Mutations at the interface between a nanobody and a Halorubrum protein

The target is a halobacterial output domain-containing protein from an unclassified Halorubrum, modelled with this sequence: MTGSPDASERYDWDEVSPSVAVIETVASIDERSVTALPPLSRSVDPDALDELVRSGATTTAPTTAIDRIVVSFRYARYEVVVTGSGTVTVDEARA

The starting binder is a nanobody of 112 residues: EVQLVESGGGLVQAGGSLRLSCVASGIINDNTFLAWYRQPPGNERDWVATILRSEIAYADSVKGRFTVSRDNAKNTLYLQMNSLEPEDTATYYCWDYLRGIWGQGTLVTVSS

Predicted structure:
Amino acid sequence: MTGSPDASERYDWDEVSPSVAVIETVASIDERSVTALPPLSRSVDPDALDELVRSGATTTAPTTAIDRIVVSFRYARYEVVVTGSGTVTVDEARA
Amino acid sequence: EVQLVESGGGLVQAGGSLRLSCVASGIINDNTFLAWYRQPPGNERDWVATILRSEIAYADSVKGRFTVSRDNAKNTLYLQMNSLEPEDTATYYCWDYLRGIWGQGTLVTVSS
């Protein structure tokens, strides 16, 4: 897939948890109130997501392996990709 | 184990004020998507207010009377309730949208 995602945002995992970042990125393109979205836990364990993604971000050793943490999942009608480097991308899932 | 604990409920006269607290145990500070709900006796839970980081929304029935705030250093969500009326009588719950977790609730009784 070479097209642009519907939303793409960069976060600092020391300041924002990945789970909250997912909600904020989805909310940026979903015109409904954020309270209309289902709990993230229906799609992925938010604590596990935070721990996994942040583990890659907290490694200070200069290795290319840590840049490779990528988590993808479906949330509501969206496909979400979160990286250890701080990127959240969101696309509408195909019907 | 993750928990939300509400406090600050009690008996108050109509027109009075109360401040509720919701303390998140072992969860988070500014990294939650939290809300206040209330359940009047014999009724369903009703949404009151929501905070996502800096964005706050209120139910129409409480706008201008209730204020939500969060103290990230204390892992605490607050609900300041002013100009209370008997119809505000309910058990008030804190809700974590990310994890789908409710607190135990704190009872607010507003007498006329």
């Amino acid at each position: 897939m070479t097209g642009s995602p519907d939303a793409s945002e960069r976060y600092d995992w020391d300041e924002v948890s990945p789970s909250v970042a997912v909600i904020e990125t989805v909310a940026s393109i979903d015109e409904r109130s954020v309270t209309a979205l289902p709990p993230l836990s229906r799609s992925v364990d938010p604590d596990a997501l935070d721990e996994l993604v942040r583990s890659g971000a907290t490694t200070t050793a200069p290795t290319t392996a840590i840049d490779r943490i990528v988590v993808s999942f479906r949330y509501a009608r969206y496909e979400v990709v979160v990286t250890g480097s701080g990127t959240v991308t969101v696309d509408e899932a195909r019907a | 184990e993750v928990q939300l604990v509400e406090s600050g409920g009690g008996l108050v006269q109509a027109g009075g004020s109360l401040r509720l607290s919701c303390v998140a145990s072992g969860i988070i500070n500014d990294n939650t998507f939290l809300a206040w709900y209330r359940q009047p006796p014999g009724n369903e839970r009703d949404w009151v207010a929501t905070i996502l980081r800096s964005e706050i929304a209120y139910a129409d029935s409480v706008k201008g009377r209730f204020t939500v705030s969060r103290d990230n250093a204390k892992n605490t969500l607050y609900l300041q309730m002013n100009s209370l009326e008997p119809e505000d009588t309910a058990t008030y719950y804190c809700w974590d949208y990310l994890r789908g977790i409710w607190g135990q609730g704190t009872l607010v009784t507003v007498s006329s």

The target site combines a hydrophobic helical face (Val20, Ile23), a stretch with accessible backbone from Val34 to Ser41, and the acidic Glu24 and Asp47. The nanobody initially meets it with Asn31 and Phe33 in CDR1, Leu52 and Arg53 in CDR2, and Tyr97, Leu98 and Arg99 in CDR3. Numbering is sequential along each chain and follows no antibody scheme. All structures and changes in binding described here are computed, not measured.

With Phe33Leu and Tyr97Gln, the interface is predicted to become stronger than in the starting design. Leucine retains the contacts that phenylalanine makes with target Ile23 and Val34. Glutamine exchanges the tyrosine's packing against target Thr35 for hydrogen bonds to the backbone of Val34 and Leu37, while binder Arg53 loses contact with target Val20. The new bonds may explain the gain, although the mutations are not tested separately. Both are carried forward.

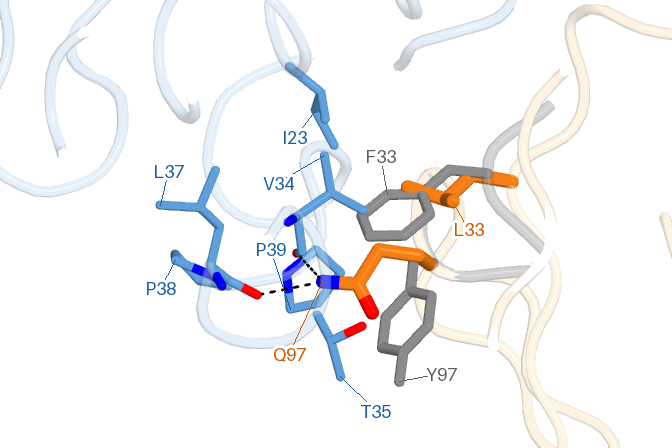
Tyr97Gln and Phe33Leu are shown near target Ile23, Val34 and Leu37, with old side chains gray, new ones orange and target residues blue. Here and below, any dashes link polar atoms that lie close in one sampled model; the text follows the consensus of the predictions, so the two can differ.

The CDR3 mutant Trp95Leu with Gln97Asn is expected to bind far worse than the best design so far. Tryptophan rests against target Pro39, whereas leucine finds no lasting contact. Asparagine, one methylene shorter than glutamine, only grazes the target and loses the backbone hydrogen bonds. In this setting the shorter side chains appear not to reach their partners, and the mutant is discarded.

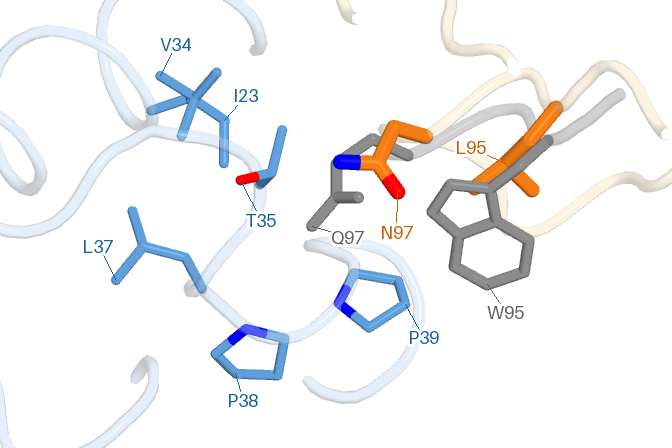
Gln97Asn and Trp95Leu are shown beside target Val34, Leu37 and Pro39.

On this prediction, Arg53Lys with Arg99Lys would weaken binding. Binder Lys99 preserves both the backbone hydrogen bond to target Ser41 and the salt bridge with Asp47, but Lys53 loses the salt bridge with target Glu24. Position 53 is therefore the likelier cause, suggesting that positive charge alone does not replace arginine's broad guanidinium group. The pair is not kept.

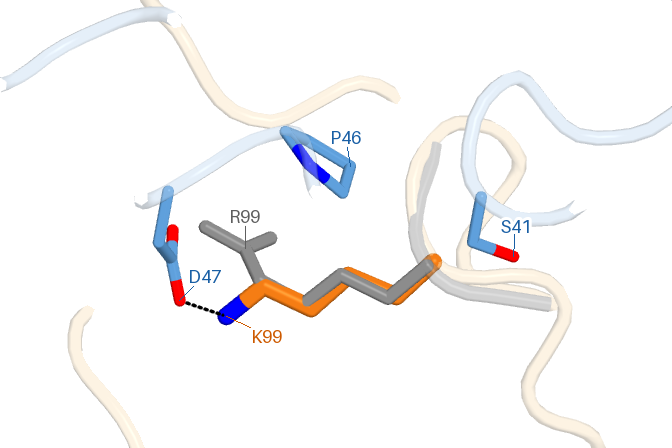
Arg99Lys is shown with target Ser41, Pro46 and Asp47.

Under Asn31Ser, Leu33His, Leu98Ile and Gly100Arg, the modelled interaction is strongly disfavoured, and the mutant is dropped. It cannot be placed reliably on the target, so only the original contacts can be read. Binder Asn31 bonds to the backbone of target Ser17, and binder Leu33 covers a hydrophobic patch that may suit histidine poorly. Binder Leu98 sits among target Ser19, Ile23, Leu40 and Pro46, pairing its backbone with Leu40 and Ser41. Any of these could be disturbed.

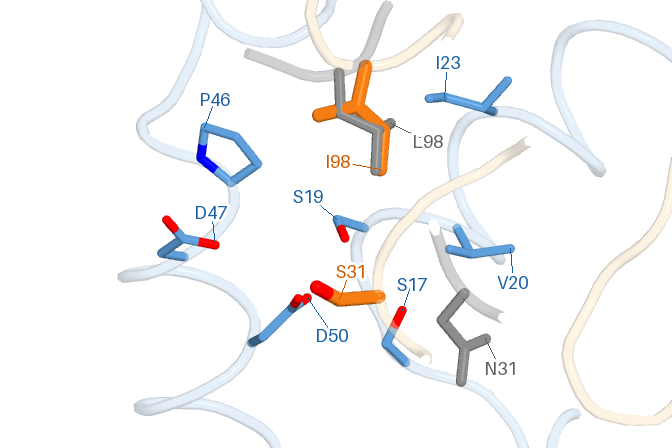
Leu98Ile and Asn31Ser are shown near target Ser17, Ser19, Ile23 and Pro46.

The form carrying Leu33His, Thr50Ser, Leu52Phe and Arg53Lys is predicted to perform far worse than the best design so far. Its placement is also uncertain, and it is set aside. The mutations put at risk binder Leu33's hydrophobic contacts, Leu52's packing against target Val20 and Glu24, and the Arg53 salt bridge. Binder Thr50 is only marginally involved beforehand, but no single cause can be isolated.

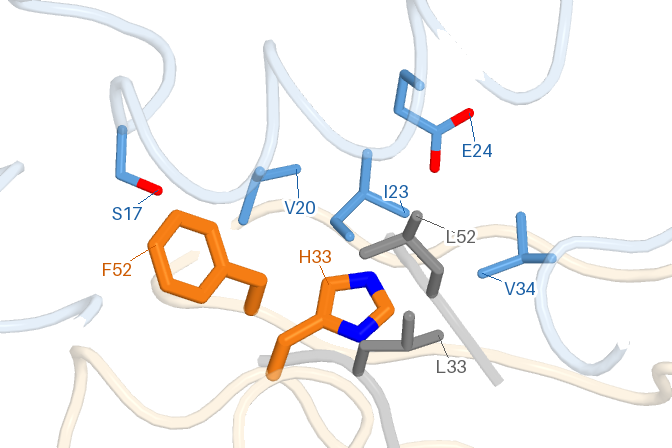
Leu33His and Leu52Phe are shown with target Val20, Ile23, Glu24 and Val34.

Here Gln97Asn with Leu98Gly sharply lowers computed binding and is rejected. No dependable complex emerges. Glycine removes the side chain that rests against target Ile23 and Leu40, and its flexibility may also loosen the CDR3 segment that pairs with the target backbone.

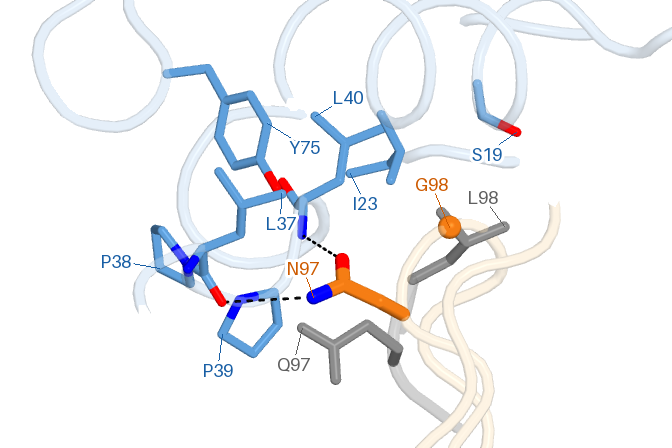
Leu98Gly and Gln97Asn are shown near target Ile23, Leu37 and Leu40.

With Gln97Phe and Leu98Met, the interface is predicted to become much weaker, and neither is retained. Phenylalanine cannot make glutamine's side-chain hydrogen bonds, and methionine is longer and more flexible than leucine. These explanations remain inferences, because the mutant's binding mode is unresolved.

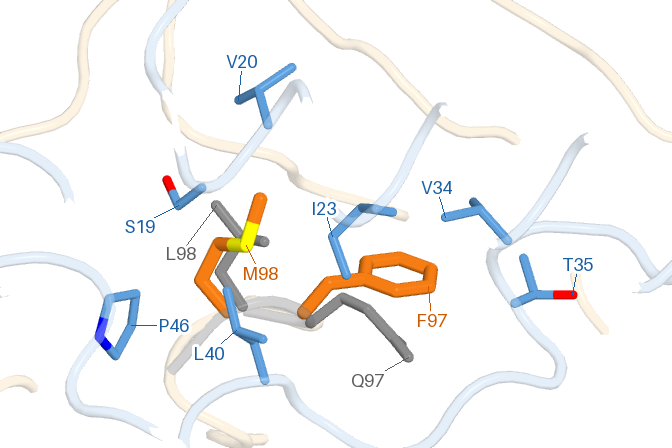
Leu98Met and Gln97Phe are shown with target Ile23, Val34, Leu40 and Pro46.

Asn31Arg with Arg99His is expected to bind about as well as the best design so far. Binder Arg31 gives up asparagine's contacts with target Val16 and Ser17 and takes over the salt bridge to Asp47. Binder His99 keeps the backbone bond to target Ser41, lies against Pro46 and hydrogen bonds to Asp47. Elsewhere, binder Asp30 gains a salt bridge with target Arg54, while binder Arg53 loses its own with target Glu24 and some hydrophobic contacts shift. Gains and losses seem to cancel, and the mutations are not adopted.

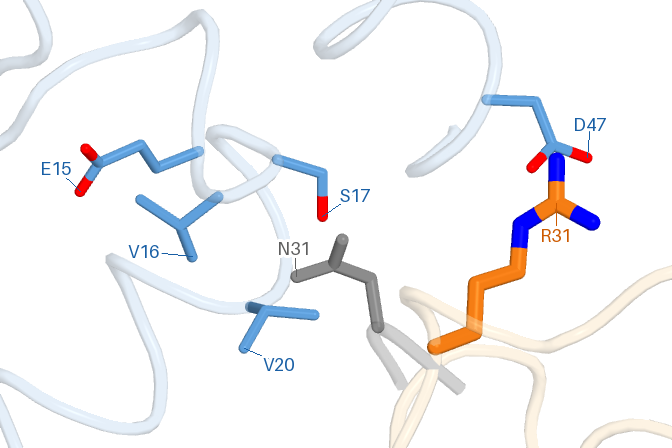
Asn31Arg is shown near target Val16, Ser17 and Asp47.

On this prediction, Leu33Val, Trp95Leu, Gln97Asn and Arg99Lys together would strengthen binding, and all four are carried forward. Binder Val33 contacts target Val20 and Ile23 in place of Ile23 and Val34. Binder Asn97 hydrogen bonds to the backbone of target Leu37 and Pro38 and pairs its own backbone with Leu40, while framework Trp47 reaches target Val34 and Ala36. The costs include Lys99's salt bridge, binder Leu52's packing and most of the contact between position 95 and target Pro39. Trp95Leu and Gln97Asn fare badly as an isolated pair, so their effect depends on context. The smaller valine may let the nanobody settle where asparagine can reach the backbone.

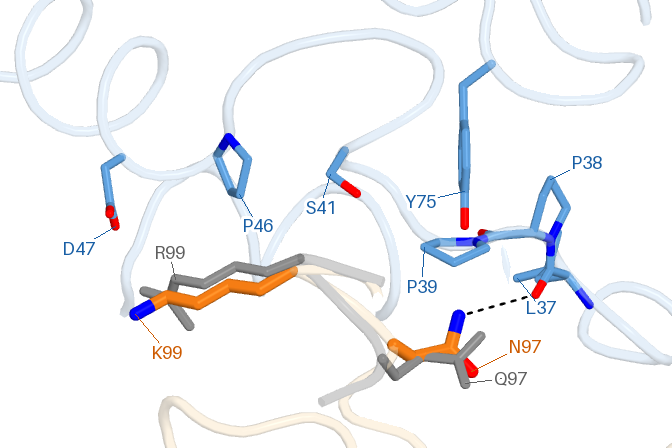
Gln97Asn and Arg99Lys are shown with target Leu37, Pro38, Ser41 and Asp47.

Under Val33Leu and Arg53Leu, the modelled interaction is strongly disfavoured, and both are discarded. Binder Leu33 touches target Val34 instead of Val20 and Ile23. Leucine at 53 loses arginine's close contact with target Val16, Val20 and Glu24. Binder Trp47 also loses its packing, and Asn97 its bond to target Leu37. This fits a role for valine in seating the nanobody, although the loss of arginine may matter as much.

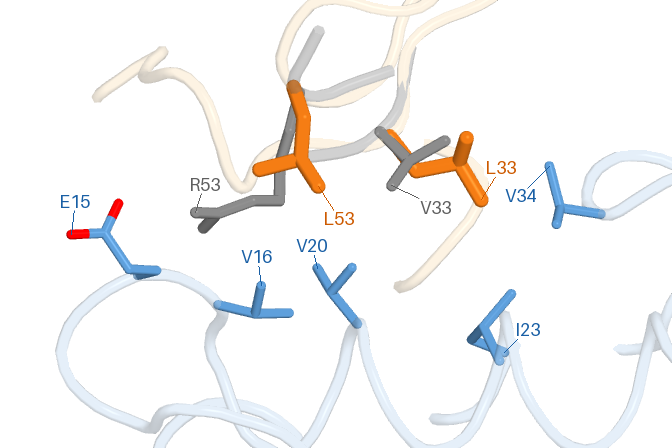
Arg53Leu and Val33Leu are shown near target Val16, Val20, Ile23 and Val34, with the old binder laid onto the new pose.

The form with Thr32Val in CDR1 and Gly100Lys in CDR3 is predicted to perform far worse than the best design so far, and is dropped. It has no reliable placement. Binder Thr32 only brushes target Val20, and Gly100 only brushes target Pro39 and Ser41, so the contacts do not explain the loss. Position 100 may need glycine's small size or backbone freedom.

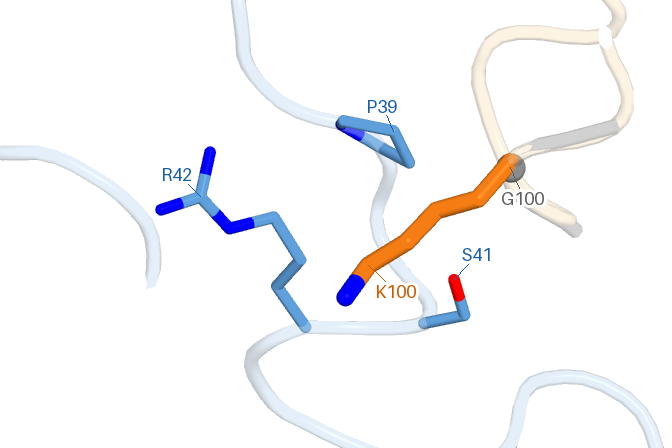
Gly100Lys is shown near target Pro39, Ser41 and Arg42, with the mutant laid onto the earlier design's pose.

Here Asn31Tyr with Leu98Lys greatly lowers computed binding and is rejected. The complex is poorly defined, but each mutation carries a plausible cost. Tyrosine replaces a small residue hydrogen bonded to target Ser17, and lysine would bring a charge into the largely nonpolar pocket lined by target Ile23, Leu40 and Pro46.

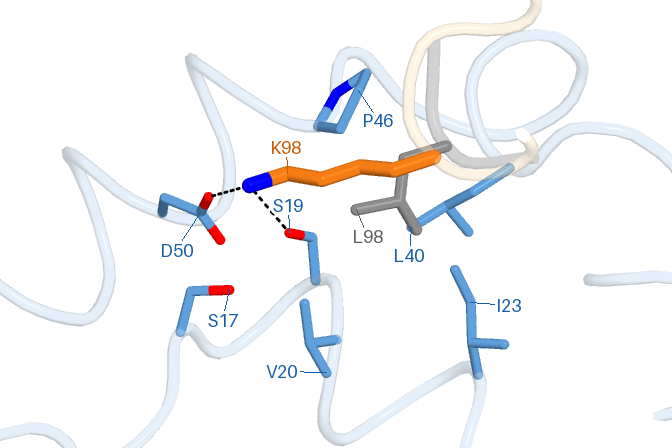
Leu98Lys is shown among target Ser19, Ile23, Leu40 and Pro46.

Leu52His with Leu98Ile is expected to bind far worse than the best design so far and is not kept. No trustworthy arrangement is found. Binder Leu52 makes only glancing contacts at this stage, which points tentatively to position 98. Isoleucine branches closer to the backbone than leucine and may hinder pairing with target Leu40 and Ser41.

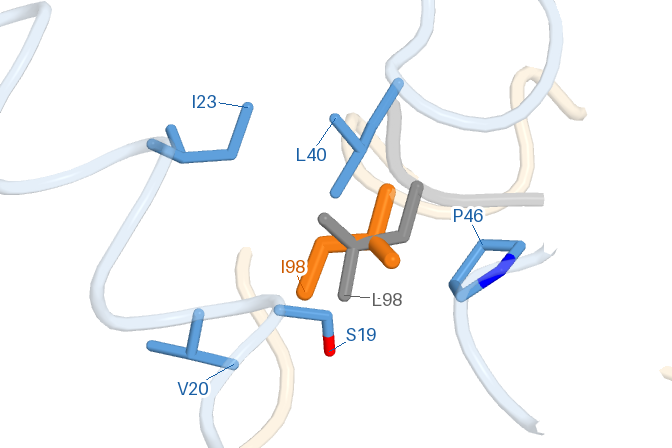
Leu98Ile is shown with target Val20, Ile23, Leu40 and Pro46.

On this prediction, Leu52Arg with Leu98Thr would make binding much weaker, and the pair is set aside. Arginine might in principle complement target Glu24, but no credible complex supports this. Threonine is smaller and more polar than leucine and branches like isoleucine, so it probably fills the pocket poorly.

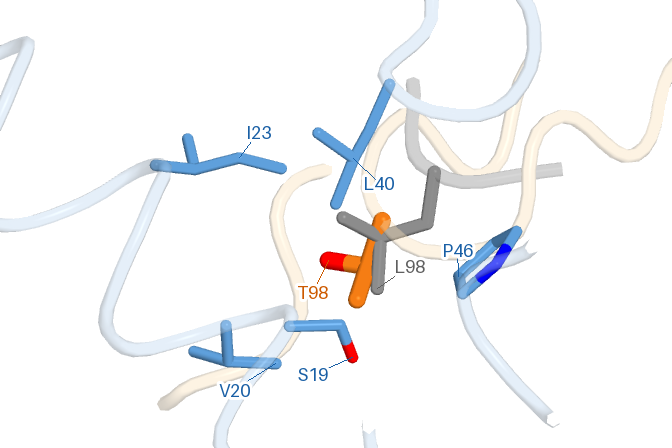
Leu98Thr is shown near target Ser19, Ile23 and Leu40.

Under Leu52Phe and Leu98Tyr, the modelled interaction is strongly disfavoured, and neither is retained. The nanobody's position is again uncertain. Both aromatic rings add bulk, and tyrosine may be too large for the space between target Ile23, Leu40 and Pro46.

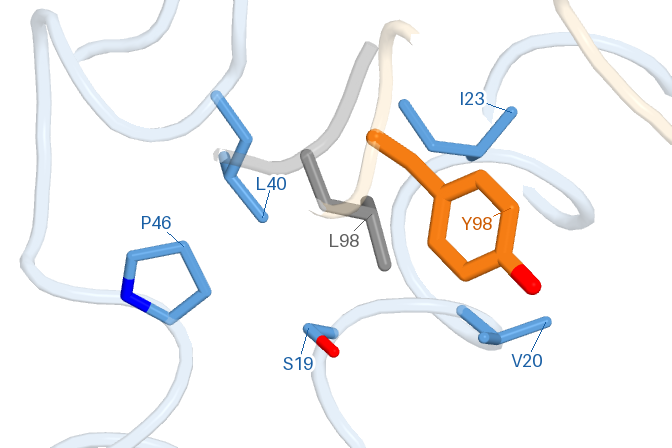
Leu98Tyr is shown beside target Ile23, Leu40 and Pro46.

The form with Ile28Leu in CDR1 and Ser54Arg in CDR2 is predicted to perform better than the best design so far, and both are kept. Neither position makes a lasting target contact before or after mutation. However, binder Leu52 now rests against target Glu24 and Ala27, and Lys99 forms a salt bridge with target Asp47. The benefit appears indirect, perhaps through loop shape or added positive charge near an acidic target, but the contacts do not establish a cause.

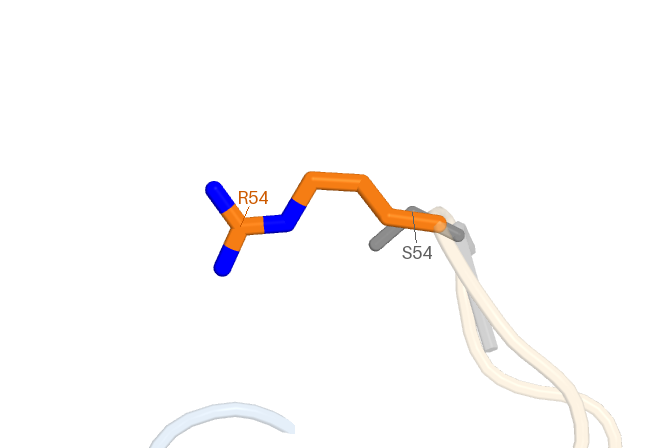
Ser54Arg is shown with no target residue close enough to be drawn.

The best design overall carries Ile28Leu, Phe33Val, Ser54Arg, Trp95Leu, Tyr97Asn and Arg99Lys. It is predicted to bind far better than the starting nanobody, through a confidently modelled interface that also includes a salt bridge from framework Lys63 to target Glu31. Its sequence is: EVQLVESGGGLVQAGGSLRLSCVASGILNDNTVLAWYRQPPGNERDWVATILRREIAYADSVKGRFTVSRDNAKNTLYLQMNSLEPEDTATYYCLDNLKGIWGQGTLVTVSS

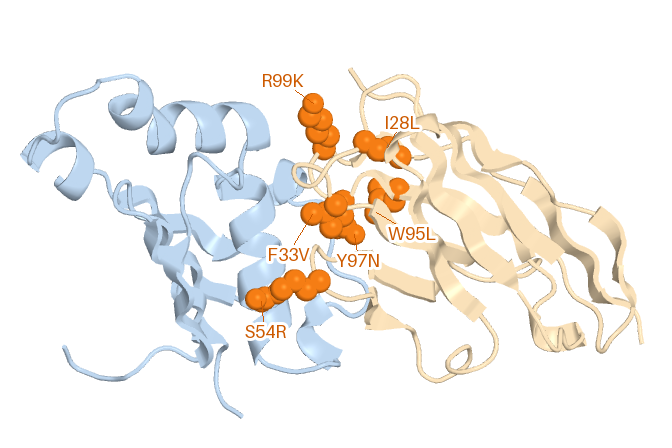
The whole final complex is shown with the target pale blue, the binder pale orange and side chains that differ from the start as orange spheres.

For this target, the predictions favour a CDR3 that bonds to the backbone from Leu37 to Ser41. On the binder, this means an amide side chain at 97, leucine in the pocket at 98, and a basic residue at 99 facing target Asp47. Against the target helix, they favour a compact aliphatic residue at binder position 33, leucine at 52 and arginine at 53. Binder Asn31, Trp47 and Lys63 extend the interface. Asn97 and Leu95 are favoured only in the company of Val33 and Lys99, so these are best treated as a set.

The predictions disfavour every mutant that replaces binder Leu98, Leu52 or Arg53, places histidine at 33, or puts a long basic side chain at 100. Each of these changes comes with other mutations, so none is proven harmful alone, but the case for preserving Leu98 rests on the widest range of replacements.